Scientist: The target is the RNA-binding protein KhpA from Clostridia: MKELLKTVVKPLLHHPEELQIEESREGKKIKLEVKVDPDDMGRIIGKGGKRANAIRSVMKAKGTIDGVRIIVDIVE

The starting antibody Fv, numbered sequentially along each chain, is: VH: QVQLQESGPGLVKPSETLSLTCTVSGFSLTYSQYHWVRQAPGKGLEWLGVIETNGDASYNTPFTSRLTISVDTSKNQFSLKLSSVTAADTAVYYCARTVDESYLHWGQGTLVTVSS VL: EIVLTQSPDFQSVTPKEKVTITCRASQSVDDALHWYQQKPDQSPKLLIKHIDVLLSGIPSRFSGSGSGTDFTLTINSLEAEDAATYYCQQALNRRTTFGQGTKLEIK

Colleague: All structures and shifts in binding here are computed, and none is confirmed by measurement.

Scientist: What does H:V99E/L:I51A/L:D52S do?

Colleague: It scores far below the starting design. In CDR-L2, L:Asp52 forms salt bridges with target Lys29 and Arg69 and a backbone hydrogen bond to Lys29, while L:Ile51 only grazes Arg69. H:Val99 in CDR-H3 rests against target Glu76. The mutant has no reliable pose. Removing an acid from a basic patch and adding one beside Glu76 could both hurt.

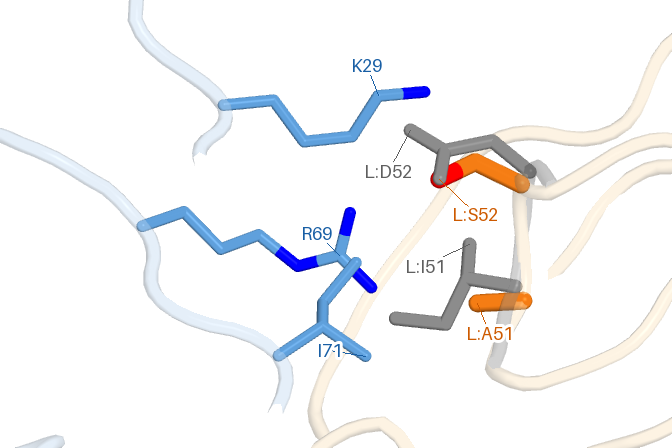
L:D52S/L:I51A laid onto the earlier pose near target Lys29, Arg69 and Ile71, with old side chains gray, new ones orange and target residues blue. Only one of the repeated predictions is pictured each time, with dashes for its possible hydrogen bonds; the text counts only contacts that most of the models share.

Scientist: And H:T30S/H:Y31G/L:D52T?

Colleague: Predicted binding is much weaker, and the complex cannot be modelled with confidence. In CDR-H1, H:Thr30 has no stable contact, but H:Tyr31 lies against target Met41 and Ile45. Glycine has no side chain to cover those hydrophobic residues, and threonine cannot replace the salt bridges of L:Asp52. Either loss may be responsible.

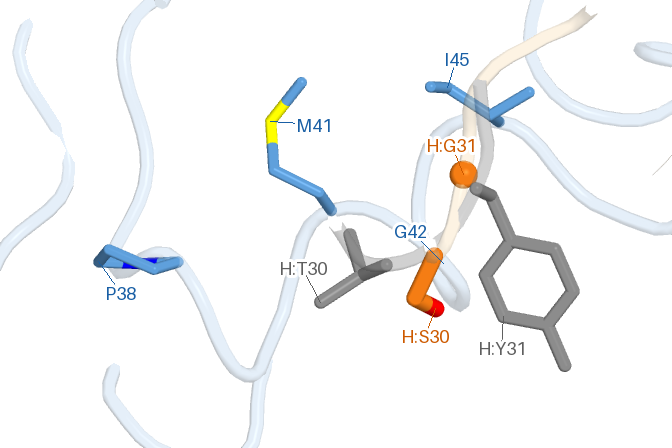
H:Y31G/H:T30S laid onto the earlier pose, with target Pro38, Met41, Gly42 and Ile45.

Scientist: How does H:D100L/H:E101L/L:D31G fare?

Colleague: It ranks far lower. In CDR-H3, H:Asp100 pairs with target Arg56 and hydrogen-bonds to the Ile74 backbone, and H:Glu101 hydrogen-bonds to target Asn53. In CDR-L1, L:Asp31 bridges target Lys60 and Arg69. No trustworthy pose emerges, perhaps because three acids are stripped from a binder facing a largely basic surface.

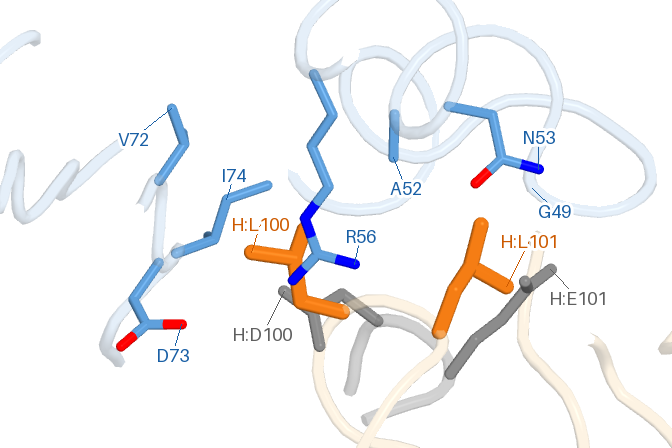
H:D100L/H:E101L beside target Asn53, Arg56, Asp73 and Ile74.

Scientist: What about L:K49Y/L:I51D?

Colleague: That pair is computed to be unfavorable. Framework residue L:Lys49 forms salt bridges with target Glu33 and Asp73, despite sitting near Lys31. Tyrosine offers hydrogen bonds to Lys31 and Asp73 instead. L:Asp51 gains a salt bridge to target Arg69, while L:Asp52 stops packing against Lys29. The new contacts apparently do not repay the lost ones.

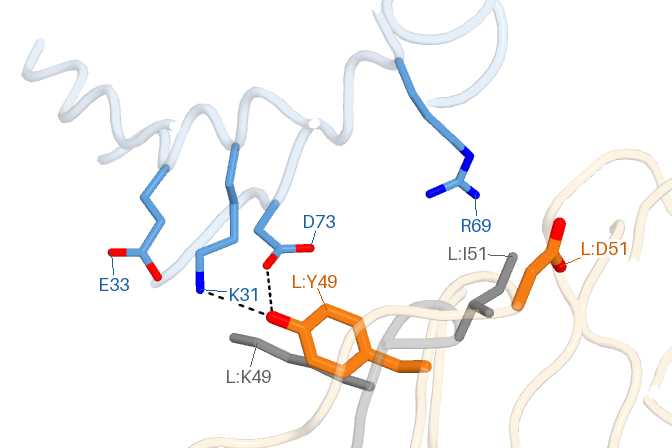
L:K49Y/L:I51D with target Lys31, Glu33, Arg69 and Asp73.

Scientist: What happens with H:L29I/H:E52W/H:V99K?

Colleague: It is predicted to bind more weakly. H:29 has no lasting contact either way. In CDR-H2, H:Glu52 hydrogen-bonds to the backbone of target Gly48, whereas tryptophan merely leans on it. H:Lys99 reaches target Ile45 and bonds to the Ile74 backbone, but H:Asp100 loses its own bond there, and H:Glu101 lets go of target Gly49 and Asn53. The lysine may be displacing its neighbors.

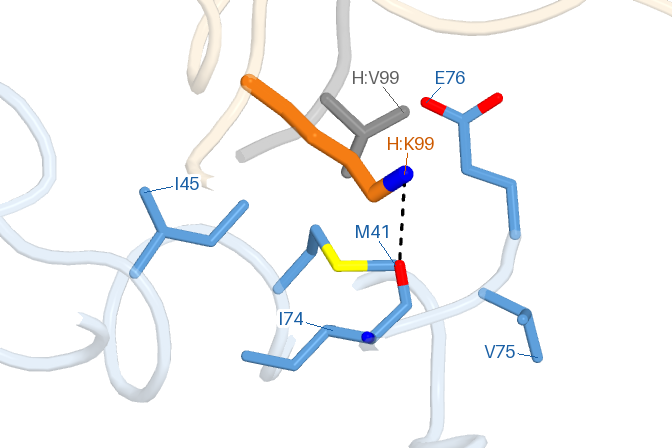
H:V99K among target Met41, Ile45, Ile74 and Glu76.

Scientist: And H:T30F/H:Y31L/L:D31A?

Colleague: This mutant scores far below the start and yields no dependable pose. It gives up both the tyrosine ring on target Met41 and Ile45 and the acid between Lys60 and Arg69. Those are plausible causes, though the added bulk at H:30 cannot be excluded.

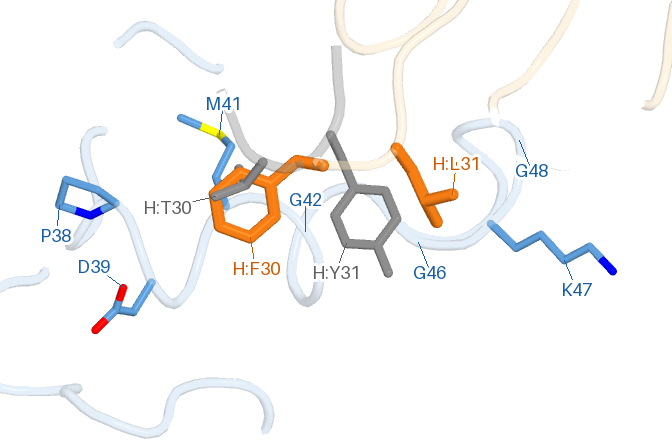
H:Y31L/H:T30F near target Pro38, Met41 and Gly42.

Scientist: What does L:V53D do alone?

Colleague: Predicted binding is stronger, and this becomes the working design. The CDR-L2 valine only brushes target Lys29, Lys31 and Ile71, while aspartate forms a salt bridge with Lys31. A polar group probably suits those lysines better. L:Asp52 loses its packing and backbone bond with Lys29, but H:Thr30, L:Asp31 and L:His50 gain packing on target Pro38, Ile71 and Asp73, respectively.

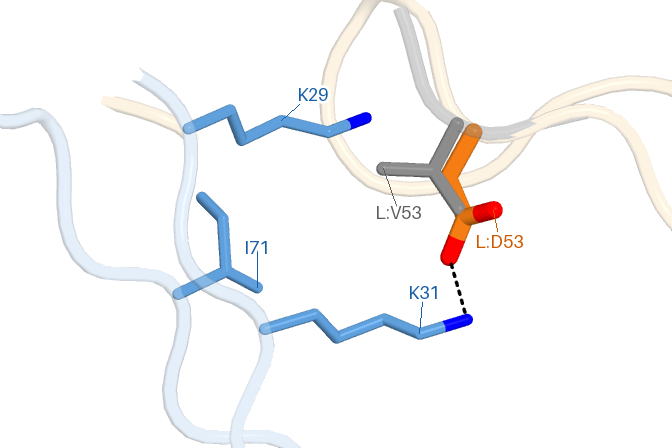
L:V53D beside target Lys29, Lys31 and Ile71.

Scientist: On that background, what about H:Y31M/H:R97S?

Colleague: It ranks far below the working design. H:Tyr31 covers target Met41, Gly42 and Ile45, but methionine leaves that patch and just skims Glu76. In CDR-H3, serine loses the salt bridge that H:Arg97 makes with Glu76. Two heavy-chain anchors seem to go at once.

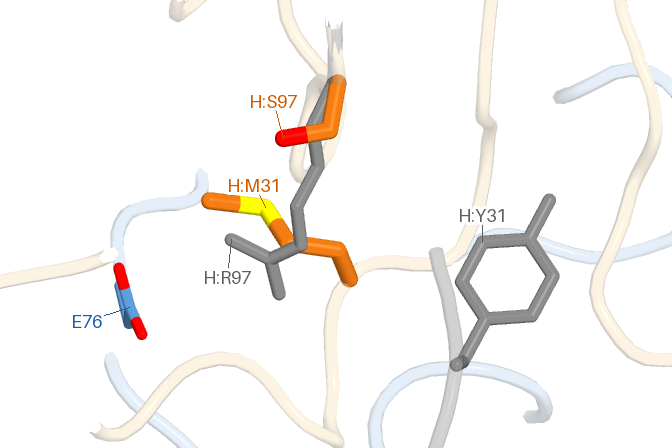
H:Y31M/H:R97S near target Glu76, with the old binder laid onto the new pose.

Scientist: And L:H50D?

Colleague: It scores about level, so the histidine stays. Both residues at this CDR-L2 position touch target Ile71 and make a backbone hydrogen bond to Arg69, which may explain the tolerance. Packing on target Asp73 disappears, and H:Tyr31 trades contact with Gly42 for Glu76.

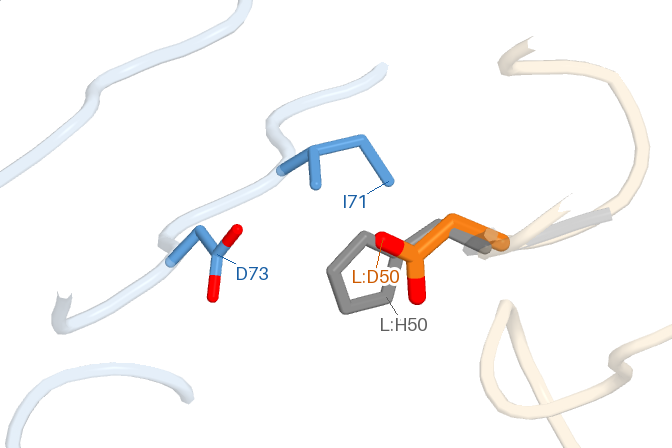
L:H50D with target Ile71 and Asp73.

Scientist: How does H:Y31N/H:V99Y/L:D52Q come out?

Colleague: It is computed to be strongly unfavorable. With no credible pose, the explanation rests on the old contacts. The ring on target Met41, Gly42 and Ile45 is gone, glutamine cannot form salt bridges with Lys29 and Arg69, and tyrosine may crowd the valine's place by Met41 and Glu76.

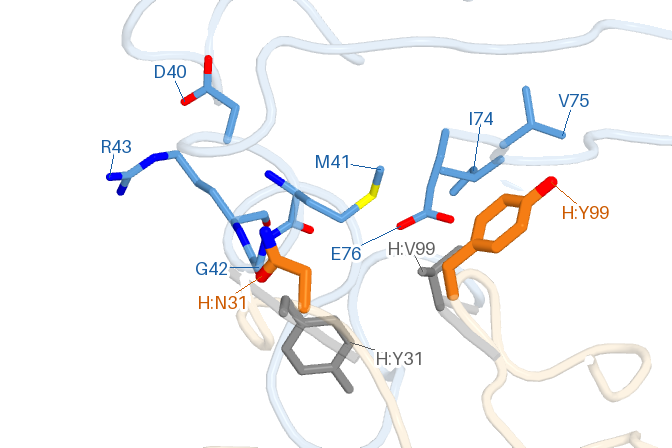
H:Y31N/H:V99Y laid onto the earlier pose, with target Met41, Gly42, Ile74 and Glu76.

Scientist: What about H:E52H/H:V99M/L:L92S?

Colleague: Predicted binding is weaker, and the contacts do not clearly say why. Histidine keeps the bond to the target Gly48 backbone, and methionine adds Ile45 to the valine's contacts. Serine in CDR-L3 loses only a faint touch on target Asn53, while H:Thr30 leaves Pro38.

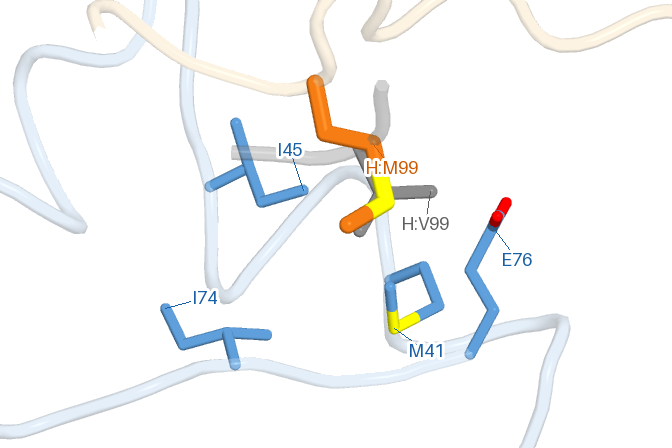
H:V99M among target Met41, Ile45, Ile74 and Glu76.

Scientist: And H:Y31M by itself?

Colleague: It ranks lower. Methionine keeps target Gly42 but loses Met41 and Ile45, suggesting that a flexible hydrophobic chain cannot stand in for the broad ring. The drop is smaller than with H:Y31M/H:R97S on the same background, so H:Arg97 probably contributes too.

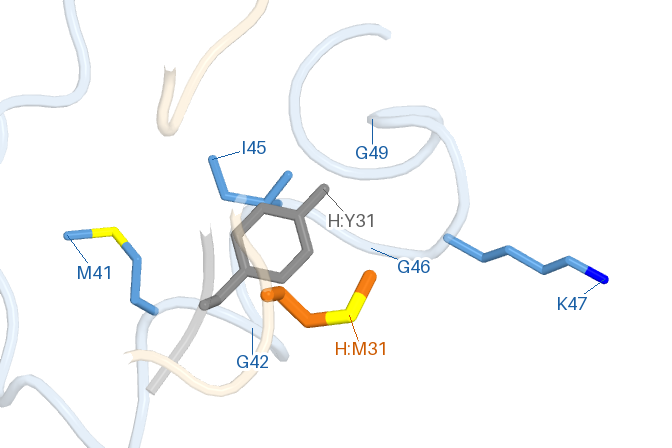
H:Y31M beside target Met41, Gly42 and Ile45.

Scientist: What does H:Q33F/H:Y103L do?

Colleague: It is predicted to bind more tightly, and both changes join the working design. H:Gln33 in CDR-H1 hardly reaches target Gly48 and Gly49, whereas phenylalanine settles onto Gly48 and Ile45, which H:Tyr31 vacates. In CDR-H3, H:Leu103 gives up the tyrosine's hydrogen bond and packing with target Asp73. Elsewhere, H:Asp56 gains a salt bridge to target Lys47 and L:Arg94 a hydrogen bond to Asn53. A ring against exposed glycine backbone is a plausible benefit, but neither change is tested alone.

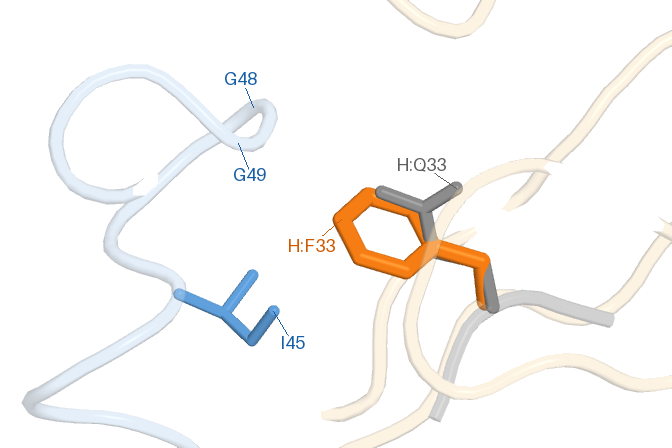
H:Q33F with target Ile45, Gly48 and Gly49.

Scientist: How about H:Y31N/H:E52S?

Colleague: That scores far below the working design. Asparagine still touches target Gly42, as the tyrosine now does, but serine loses the bond to the Gly48 backbone, and L:Arg94 loses its bond to Asn53. Serine is probably too short, though the missing ring may also matter.

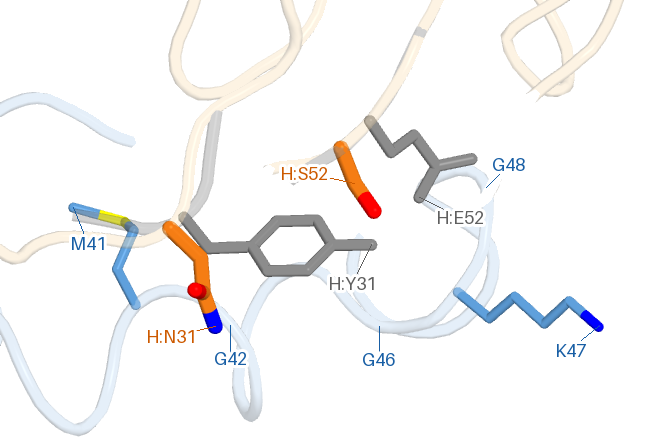
H:Y31N/H:E52S near target Met41, Gly42 and Gly48.

Scientist: And L:R94Q?

Colleague: The change is computed to be unfavorable. This CDR-L3 arginine hydrogen-bonds to target Asn53 while lying close to the like-charged Arg56. Glutamine rests against target Gly48 instead. Losing the bond seems to cost more here than relieving the repulsion gains.

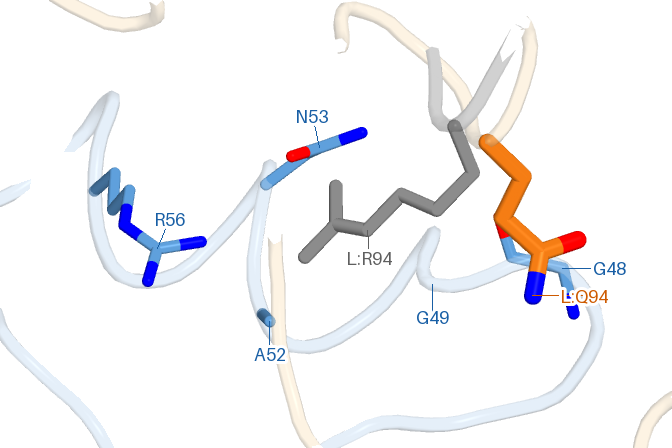
L:R94Q with target Gly48, Asn53 and Arg56.

Scientist: What happens with H:E101F/L:D53T/L:L55E?

Colleague: It scores above the working design, and all three changes are carried forward. H:Phe101 exchanges the glutamate's salt bridge to target Arg56 for packing on Gly49 and Asn53. L:Asp53, by now paired with target Lys29, also sits near Asp73. Threonine hydrogen-bonds to Lys29 and stays against Lys31 without that charge conflict. L:55 makes no steady contact either way. L:Leu92 gains a backbone hydrogen bond to target Asn53, as L:Arg94 leaves Asn53 and Arg56 and H:Asp56 leaves Lys47. Added packing and reduced repulsion may both help, but their shares are unknown.

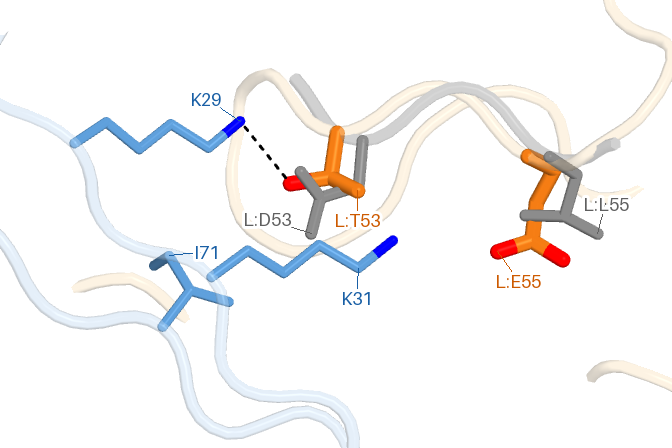
L:D53T/L:L55E with target Lys29, Lys31 and Ile71.

Scientist: What about L:D30E/L:D31E?

Colleague: Predicted binding is essentially unchanged, and the aspartates stay. L:Glu30 keeps the salt bridge to target Lys60, and L:Glu31 keeps both the bridge to Arg69 and the contact with Ile71. CDR-L1 appears to tolerate extra length when the charge is preserved.

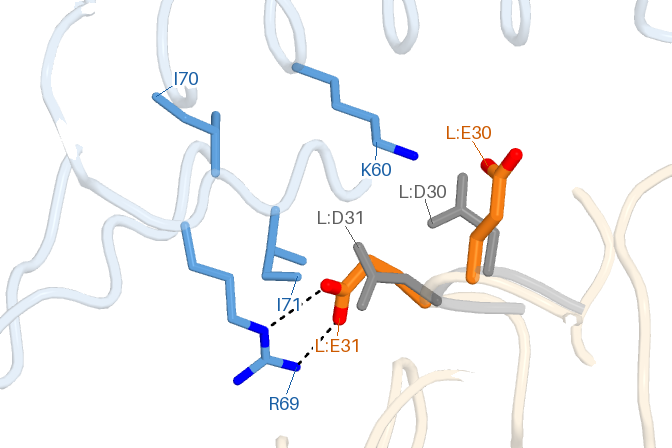
L:D31E/L:D30E beside target Lys60, Arg69 and Ile71.

Scientist: And L:D31R?

Colleague: It is predicted to bind far more weakly. The salt bridge with target Arg69 gives way to two positive charges side by side. L:His50 also loses its backbone bond to Arg69, L:Thr53 its bond to target Lys29, and H:Val99 its contact with Met41. The repulsion seems to unsettle both chains.

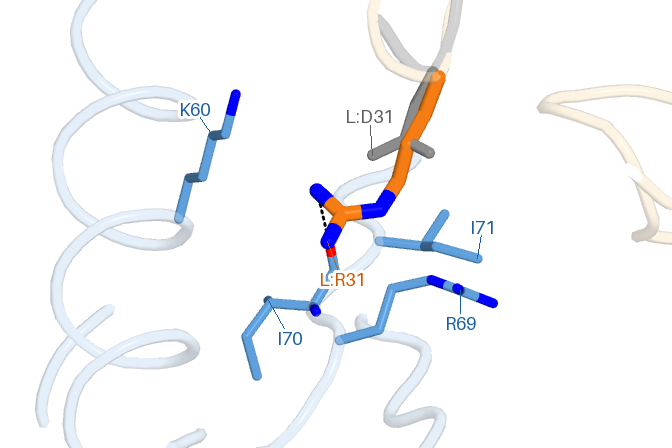
L:D31R beside target Lys60, Arg69 and Ile71.

Scientist: Which design ranks highest overall?

Colleague: The one carrying H:Q33F/H:E101F/H:Y103L/L:V53T/L:L55E. It scores far above the start, with a confidently predicted interface: VH: QVQLQESGPGLVKPSETLSLTCTVSGFSLTYSFYHWVRQAPGKGLEWLGVIETNGDASYNTPFTSRLTISVDTSKNQFSLKLSSVTAADTAVYYCARTVDFSLLHWGQGTLVTVSS VL: EIVLTQSPDFQSVTPKEKVTITCRASQSVDDALHWYQQKPDQSPKLLIKHIDTLESGIPSRFSGSGSGTDFTLTINSLEAEDAATYYCQQALNRRTTFGQGTKLEIK

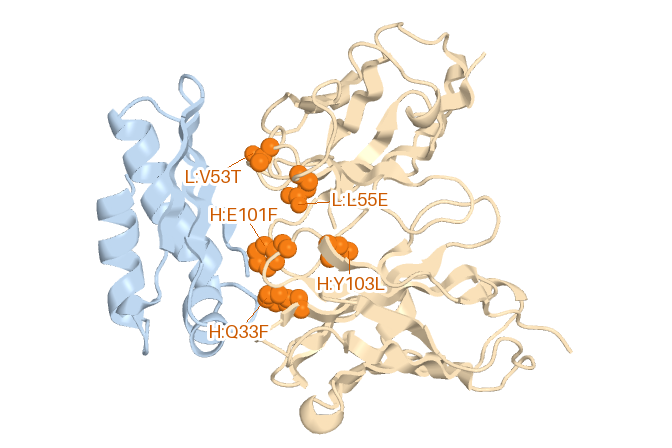
The whole final complex, with the target pale blue, the binder pale orange and side chains that differ from the start as orange spheres.

Scientist: So what does this target want from a binder?

Colleague: The predictions favor light-chain acids facing the target's basic residues: L:30 at Lys60, L:31 at Arg69, and L:52 at Lys29 and Arg69. The evidence is clearest at L:31, where either acid serves. L:53 favors a polar partner for target Lys29 and Lys31. Target acids are met by bases, with L:Lys49 at Asp73 and H:Arg97 at Glu76.

On the heavy chain, they favor aromatic rings along the target's glycine-rich stretch: H:Tyr31 on Met41 and Gly42, H:Phe33 on Ile45 and Gly48, and H:Phe101 on Gly49 and Asn53, although both phenylalanines arrive alongside other changes. Around them, H:Glu52 holds the target Gly48 backbone, H:Asp100 pairs with Arg56, and a compact H:Val99 fits by Met41 and Glu76.

They argue most directly against a positive charge at L:31 and against replacing H:Tyr31, and glutamine at L:94 also ranks lower. Mutants that remove the acid at L:52, H:52 or H:100, or enlarge H:99, all score lower too, but those changes appear only in combinations, so their individual costs remain uncertain.